# Nanobody substitutions at the surface of a Rhizobiaceae metallophosphoesterase

The starting design was a 122-residue nanobody seated on a largely helical face of a Rhizobiaceae metallophosphoesterase. All complexes were modeled, so structures and binding outcomes alike are predictions rather than measurements.

Target: MREEHVFAIGDVHGRADLLGPLLATIEDRAAEMEVDFSVVFLGDIIDHGPCSKVALDLVEETLVRTPGSKLILGNHDWFPLRILHELTGSDQDLALDYWISEIGGWATLLSYDFDPETFSVRDLERHFPTSHLDIFRTAANYVELPRHILVHAGLAPDVPLAQQTSRDLMWIREPFLSTPFDFGKVVVHGHSVTRSLRCEIATHRTGIDTGAYETNKLSAIHIKPDGSAAFLQTNSMITCIVEEVDPVYI

Starting nanobody: QVQLVESGGGLVQPGGSLRLSCAASGFTPGLMLNGWYRQAPGKQRELVARFRKDRINIYADSVKGRFTISGDNAKNTVYLQMNSLKPEDTAVYYCNALDFDLPDLGNYENYWGQGTQVTVSS

Structure prediction before any mutation:
């Protein structure tokens, strides 16, 4: 059995224009190295940025074309599922209003050519693509590798991985970020944007959310079978170039 | 802590106008200004108008065409312009905000103002 190369990608937030070139570079890199690989998206594919629909199309294509690839559910990706399948009655309407007006869902709806001013729970049920909802429904909560745990937000300190809550996996910041608890593996996460705008390595965690939506920096970590890692990052709005870059140790 | 402060109520003749305002103070990440409800003596609290930021507002049938809700997001304030007032509009008017638990959009707390009396006397 070949040891697998894994590329984990940070928060996309509708930046399909960055995701496309990044995915292409990952494929070229793996082909040049003559290795099998998989892609793990750390979630938050939708909201805020302009091209959430196309970003989800790229994720769907990757999940089909590149065996072993996974989507980890981000806190933003969960909102459509929550509204449709877990809430009822007026709670659906209120949650939909909040998602659209306060937490970036407006841009997601625009990317599907829906009208955010009038969009209803019935419209979500009838018109949001089932294939995209299915990507979220079947998403993982985390991915465990021999030396790493891949997760959207992080882990609560002193809690076994199997007992971590969906709430923490998708939403935690503190005390995870500042408490160097030994989880037994390095936690690779998104959700919290790095201050340096580069990937950041601490003793217990590696943060790869470089704020793509606002910074044009979408990052990936290339985890090799020997446990070493390299980092890729996009660089440009007009001409998207993908470079190998150094992380910051913190 | 979030506080809602209403103003603009009072006594008015039928056909008159009033403008209610509701200002929110304090901060919570999940706060959404929701709108206006009213309660007449001996009746249940009922929706008057919902403010939906950048979306089409919702009105009770009894007030459509006469009342207009609006908001100033920079001031965290919601307004209710009430025109062509009728005796049946007499009630205590309450401002409402919702505080969503961001990890669980179905879990929210209601915040209410103290209420402001509107009296339309014939």
């Amino acid at each position: 059995m070949r040891e697998e190369h894994v590329f984990a990608i940070g928060d996309v937030h509708g930046r399909a224009d960055l995701l496309g070139p990044l995915l292409a570079t990952i494929e070229d890199r793996a082909a040049e190295m003559e290795v099998d690989f998989s892609v793990v998206f750390l979630g938050d594919i939708i909201d805020h940025g302009p091209c959430s629909k196309v970003a989800l199309d790229l994720v769907e294509e990757t999940l089909v074309r590149t065996p072993g690839s996974k989507l980890i559910l981000g806190n933003h990706d969960w909102f459509p599922l929550r509204i449709l399948h877990e809430l009822t009655g007026s709670d659906q309407d209120l949650a939909l209003d909040y998602w659209i007006s306060e937490i970036g869902g407006w841009a997601t709806l625009l990317s599907y050519d829906f009208d955010p001013e009038t969009f209803s729970v019935r419209d979500l049920e009838r018109h949001f693509p089932t294939s995209h909802l299915d990507i979220f429904r079947t998403a993982a909560n985390y991915v465990e590798l021999p030396r790493h745990i891949l997760v959207h937000a992080g882990l609560a300190p002193d809690v076994p991985l199997a007992q971590q809550t969906s709430r923490d996996l998708m939403w935690i910041r503190e005390p995870f970020l500042s408490t160097p608890f030994d989880f037994g593996k390095v936690v690779v996460h998104g959700h919290s944007v790095t201050r340096s705008l580069r990937c950041e390595i601490a003793t217990h965690r590696t943060g790869i959310d470089t704020g793509a939506y606002e910074t044009n920096k979408l990052s990936a970590i290339h985890i090799k079978p020997d446990g070493s890692a390299a980092f890729l990052q996009t660089n440009s709005m007009i001409t998207c170039i993908v470079e190998e870059v150094d992380p910051v140790y913190i | 802590q979030v506080q809602l402060v209403e103003s603009g109520g009072g006594l008015v003749q039928p056909g008159g106008s009033l403008r209610l305002s509701c200002a929110a103070s304090g901060f919570t990440p999940g706060l959404m200004l929701n709108g206006w409800y009213r309660q007449a003596p001996g009746k249940q609290r009922e929706l008057v108008a919902r403010f939906r930021k950048d979306r089409i507002n919702i009105y009770a049938d009894s007030v459509k065409g006469r009342f207009t809700i609006s908001g100033d997001n920079a001031k965290n304030t919601v307004y209710l312009q009430m025109n062509s007032l009728k005796p049946e509009d007499t009630a205590v008017y309450y401002c409402n905000a919702l505080d969503f638990d961001l990890p669980d959009l179905g879990n929210y707390e209601n915040y209410w103002g103290q209420g402001t009396q509107v009296t339309v006397s014939s």

Numbering is sequential along each chain. CDR1 lay against target Asp97 and Tyr98. CDR2 formed salt bridges with target Asp97 and Glu102 and hydrogen-bonded to the backbone of the loop around Glu117. CDR3 covered target Phe79, Leu94, Tyr98 and Trp171, with salt bridges to Arg82 and Arg167. Each substitution was made on the best design so far, called the template.

## CDR3 and CDR1

With the template as the baseline, G106D lowered predicted affinity. Binder Gly106 had grazed target Arg82, Leu87 and Asp91; the aspartate grazed only Arg82, and binder Asp104 lost its salt bridge to that arginine. Adding a side chain may have disturbed the loop.

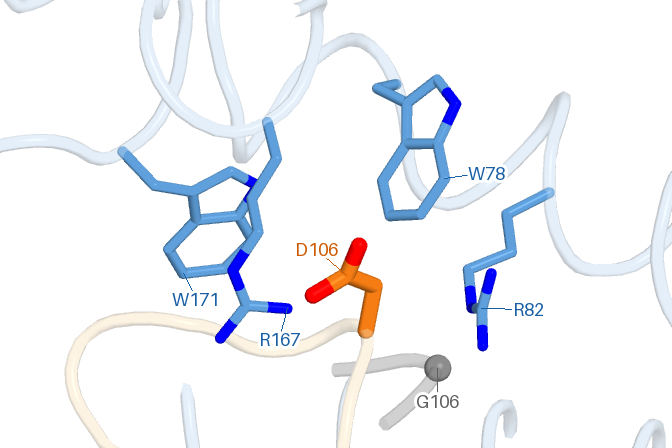
G106D near target Arg82, Arg167 and Trp171, with the old binder overlaid on the new pose (old side chain gray, new orange, target residues blue). Here and below, any dashes link polar atoms that lie close in one sampled model; the text goes by what most predictions agree on, which may be fewer bonds.

M32G: predicted binding deteriorated sharply versus the template. Binder Met32 had rested on target Asp97 and Tyr98, whereas glycine made no lasting contact. Binder Pro29 also lost its backbone hydrogen bond to target Tyr98, and binder Leu102 left target Trp171, suggesting that the methionine supported the surrounding interface.

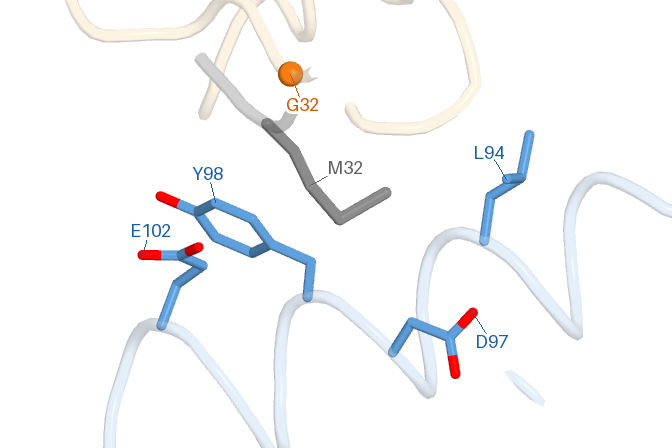
M32G with target Leu94, Asp97, Tyr98 and Glu102.

M32L probably impaired binding, according to the models. Leucine kept target Tyr98 but exchanged Asp97 for Glu102, and the hydrogen bond from binder Pro29 again disappeared. A branched side chain apparently fitted less well than flexible methionine.

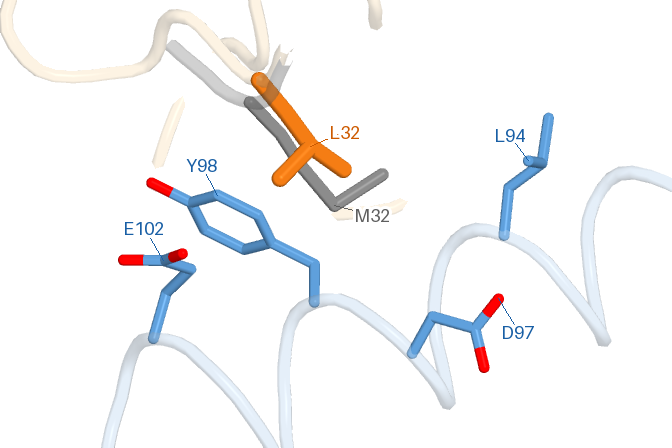
M32L with target Leu94, Asp97, Tyr98 and Glu102.

Against the template, P103G raised predicted affinity and was carried forward. Binder Pro103 had packed against target Arg167 and Trp171; glycine merely brushed Arg82 and Arg167, and binder Leu105 left target Tyr98. However, binder Met32 reached target Glu102, and binder Lys53 gained a hydrogen bond to the backbone of target Ser101. A more flexible CDR3 may have let the other loops settle.

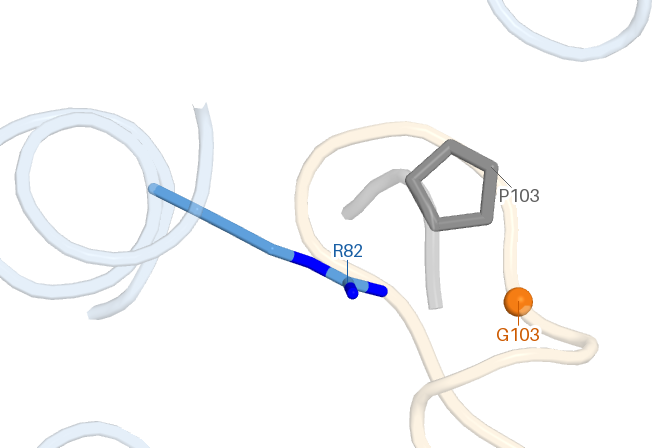
P103G near target Arg82, with the old binder overlaid on the new pose.

## CDR2 and the contacts around target Leu94

K53Y: predicted binding fell far below that of the template. Binder Lys53 had hydrogen-bonded to target Ser101 and formed a salt bridge with Glu102. The tyrosine design could not be placed reliably, plausibly because a bulky, neutral ring could not replace that charge pairing.

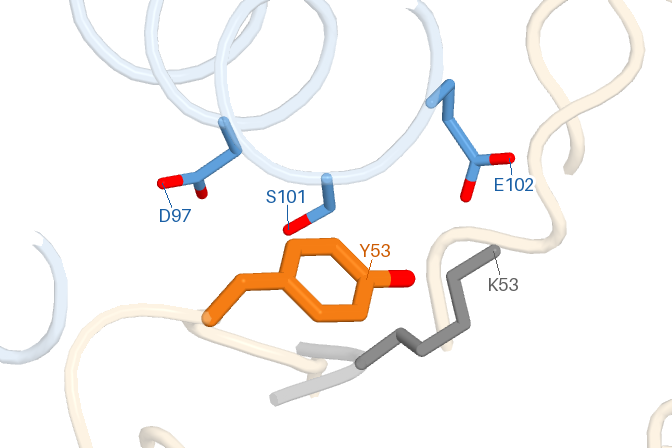
K53Y overlaid on the template's pose, with target Asp97, Ser101 and Glu102.

L98S probably weakened binding greatly, as modeled. Binder Leu98 had packed against target Leu94, which the small, polar serine hardly reached. Binder Met32 shifted from target Glu102 to Leu94, and binder Lys53 lost its newly gained hydrogen bond. The leucine pairing appeared to help position the nanobody.

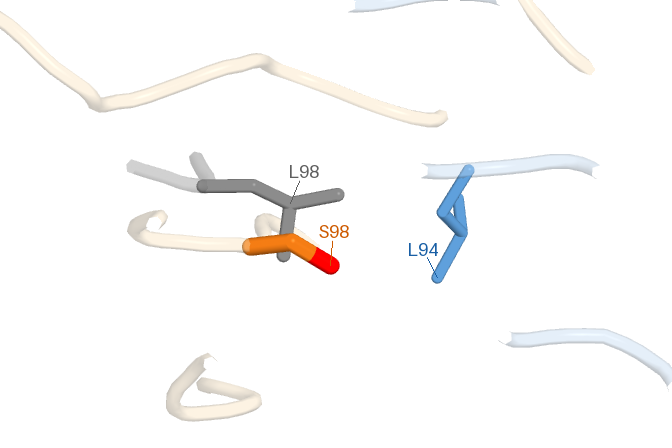
L98S beside target Leu94.

Relative to the template, L102K reduced predicted affinity. Binder Leu102 had only skimmed target Arg167, and lysine only skimmed Trp171, while binder Lys53 stopped packing against target Ser101. These faint contacts explained little, although a positive charge near Arg167 may have been unfavorable.

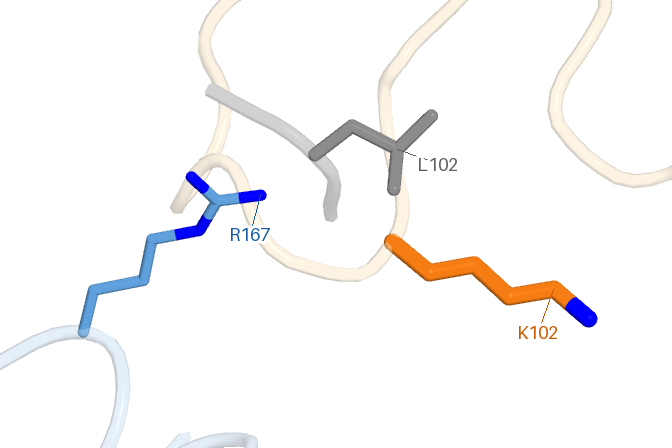
L102K beside target Arg167.

R55Y: computed binding deteriorated greatly versus the template. Binder Arg55 had formed a salt bridge with target Asp97, lain against Ile100 and Glu117, and hydrogen-bonded to the backbone of Pro116 and Phe119. Tyrosine packed against target Ile100, Trp106 and Pro116 without those polar bonds, and binder Lys53 lost its hydrogen bonds to target Ser101. Packing alone seemed a poor replacement for the guanidinium group.

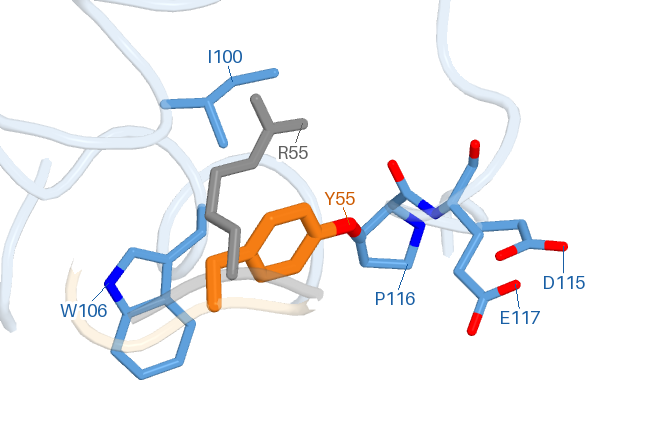
R55Y among target Ile100, Trp106, Pro116 and Glu117, with the old binder overlaid on the new pose.

N34S probably made no difference to modeled binding, and the template was kept. Binder Asn34, in CDR1, had been at the fringe of target Leu94, and serine made no stable contact, so there was apparently little to lose.

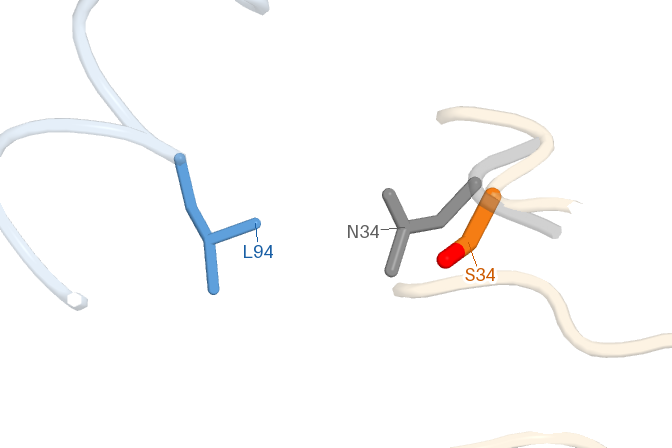
N34S near target Leu94.

With the template as the baseline, R55N lowered predicted affinity sharply. No dependable pose emerged. Asparagine can donate hydrogen bonds but is short and neutral, which suggested that arginine's reach and charge were needed to link target Asp97 with the neighboring loop.

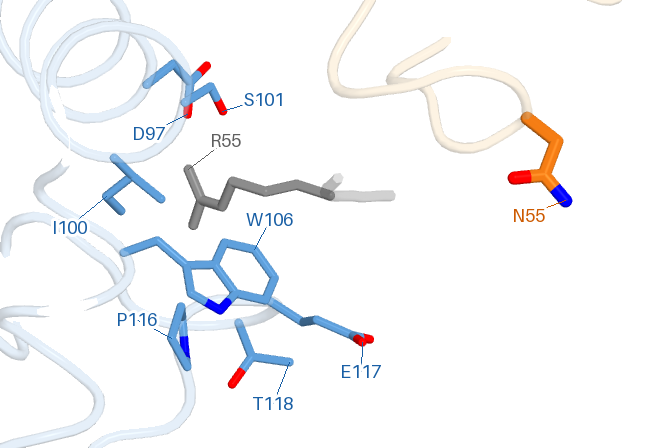
R55N overlaid on the template's pose, with target Asp97, Ile100, Pro116 and Glu117.

## Loops facing target Tyr98, Arg82 and Trp106

D99P: predicted binding dropped far below the template's. Binder Asp99 had made no persistent target contact, yet the proline design had no reliable placement. Proline restricts the backbone and may have distorted CDR3 between binder Leu98 and Phe100.

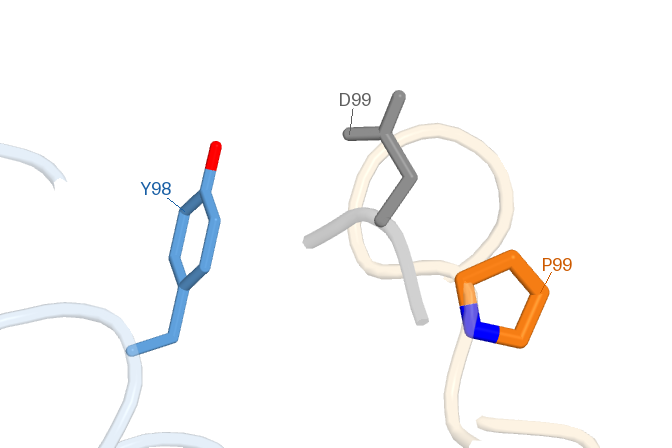
D99P near target Tyr98.

G106F probably impaired binding severely in the models. Where binder Gly106 had grazed target Leu87, phenylalanine packed against Leu87 and Arg82 and made a backbone hydrogen bond to Arg82. Binder Lys53, however, lost its hydrogen bond to the backbone of target Ser101. Together with G106D, this suggested that CDR3 needed glycine's small size or backbone freedom here.

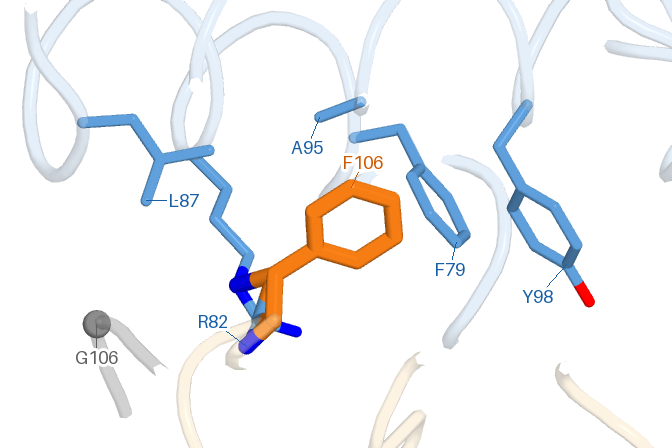
G106F with target Phe79, Arg82 and Leu87, with the old binder overlaid on the new pose.

Compared with the template, G30D greatly reduced predicted affinity. Binder Gly30 had lightly touched target Tyr98, and aspartate hydrogen-bonded to it. However, binder Met32 lost its packing against target Asp97 and Glu102, as did binder Arg52 against Asp97. The new bond seemingly came at the cost of a close fit along this acidic helix.

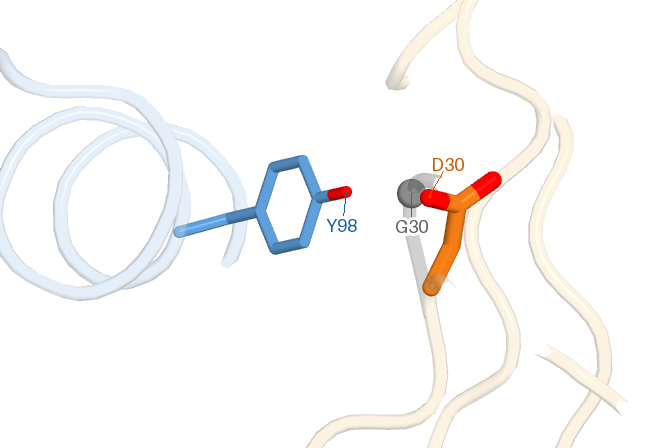
G30D beside target Tyr98.

D99L: predicted binding improved over the template, and the substitution was retained. Neither aspartate nor leucine held a steady target contact, though binder Ile56 gained packing against target Glu117. The contacts did not explain the gain; leucine may have favored a suitable CDR3 shape without proline's backbone restriction.

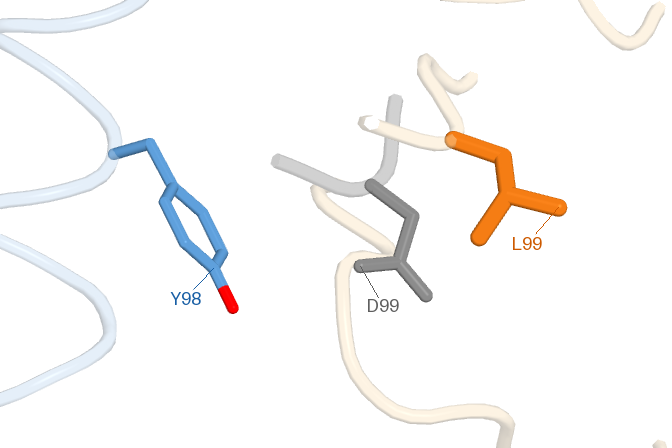
D99L near target Tyr98.

M32Y probably harmed modeled binding substantially. Tyrosine retained the methionine's packing against target Asp97 and Tyr98 and added Glu102, so lost contacts could not account for the result. Alongside M32G and M32L, it suggested that this site suited a long, slender side chain.

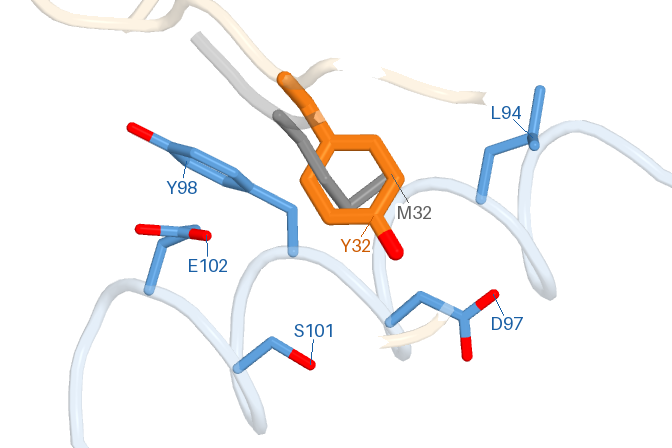
M32Y with target Asp97, Tyr98, Ser101 and Glu102.

With the template as the baseline, D54Y raised predicted affinity and was kept. Like binder Asp54, tyrosine lay against target Trp106, and it added a backbone-to-backbone hydrogen bond with Glu117, although binder Arg52 lost packing against target Asp97. An aromatic ring plausibly suited the tryptophan better than a carboxylate, especially near an acidic loop.

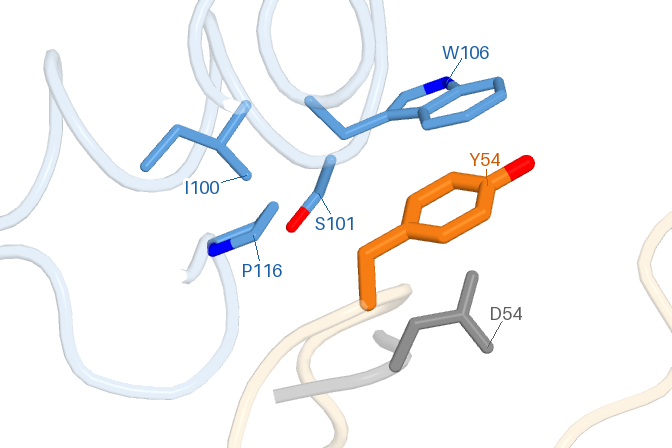
D54Y with target Ile100, Ser101, Trp106 and Pro116.

## The interface as a whole

The best design, D54Y+D99L+P103G, had a confidently modeled interface and was predicted to bind far better than the starting nanobody.

Final nanobody: QVQLVESGGGLVQPGGSLRLSCAASGFTPGLMLNGWYRQAPGKQRELVARFRKYRINIYADSVKGRFTISGDNAKNTVYLQMNSLKPEDTAVYYCNALLFDLGDLGNYENYWGQGTQVTVSS

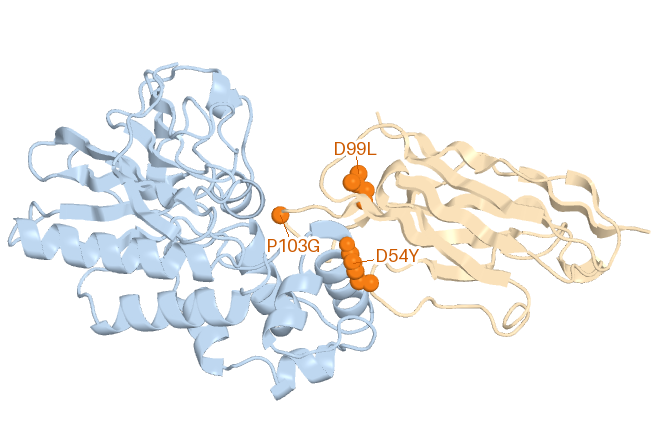
The final complex, with the target pale blue, the binder pale orange and side chains that differ from the start as orange spheres.

The predictions favored positive charge facing target Asp97 and Glu102, supplied by binder Arg55 and Lys53 along with the untested Arg50 and Arg52. They also favored an aromatic ring at binder position 54 against target Trp106, methionine at 32 against target Asp97 and Tyr98, and leucine at 98 against target Leu94. Binder Phe100, Leu102 and Leu105 completed the hydrophobic cover over target Phe79, Ala95, Tyr98 and Trp171. For loop shape, the preferred binder residues were glycine at 30, 103 and 106 and leucine at 99.

The models argued against neutralizing binder positions 53 or 55, shrinking 32 or 98, branching or enlarging 32, placing proline at 99 or lysine at 102, and adding side chains at 30 or 106, even where these made new contacts.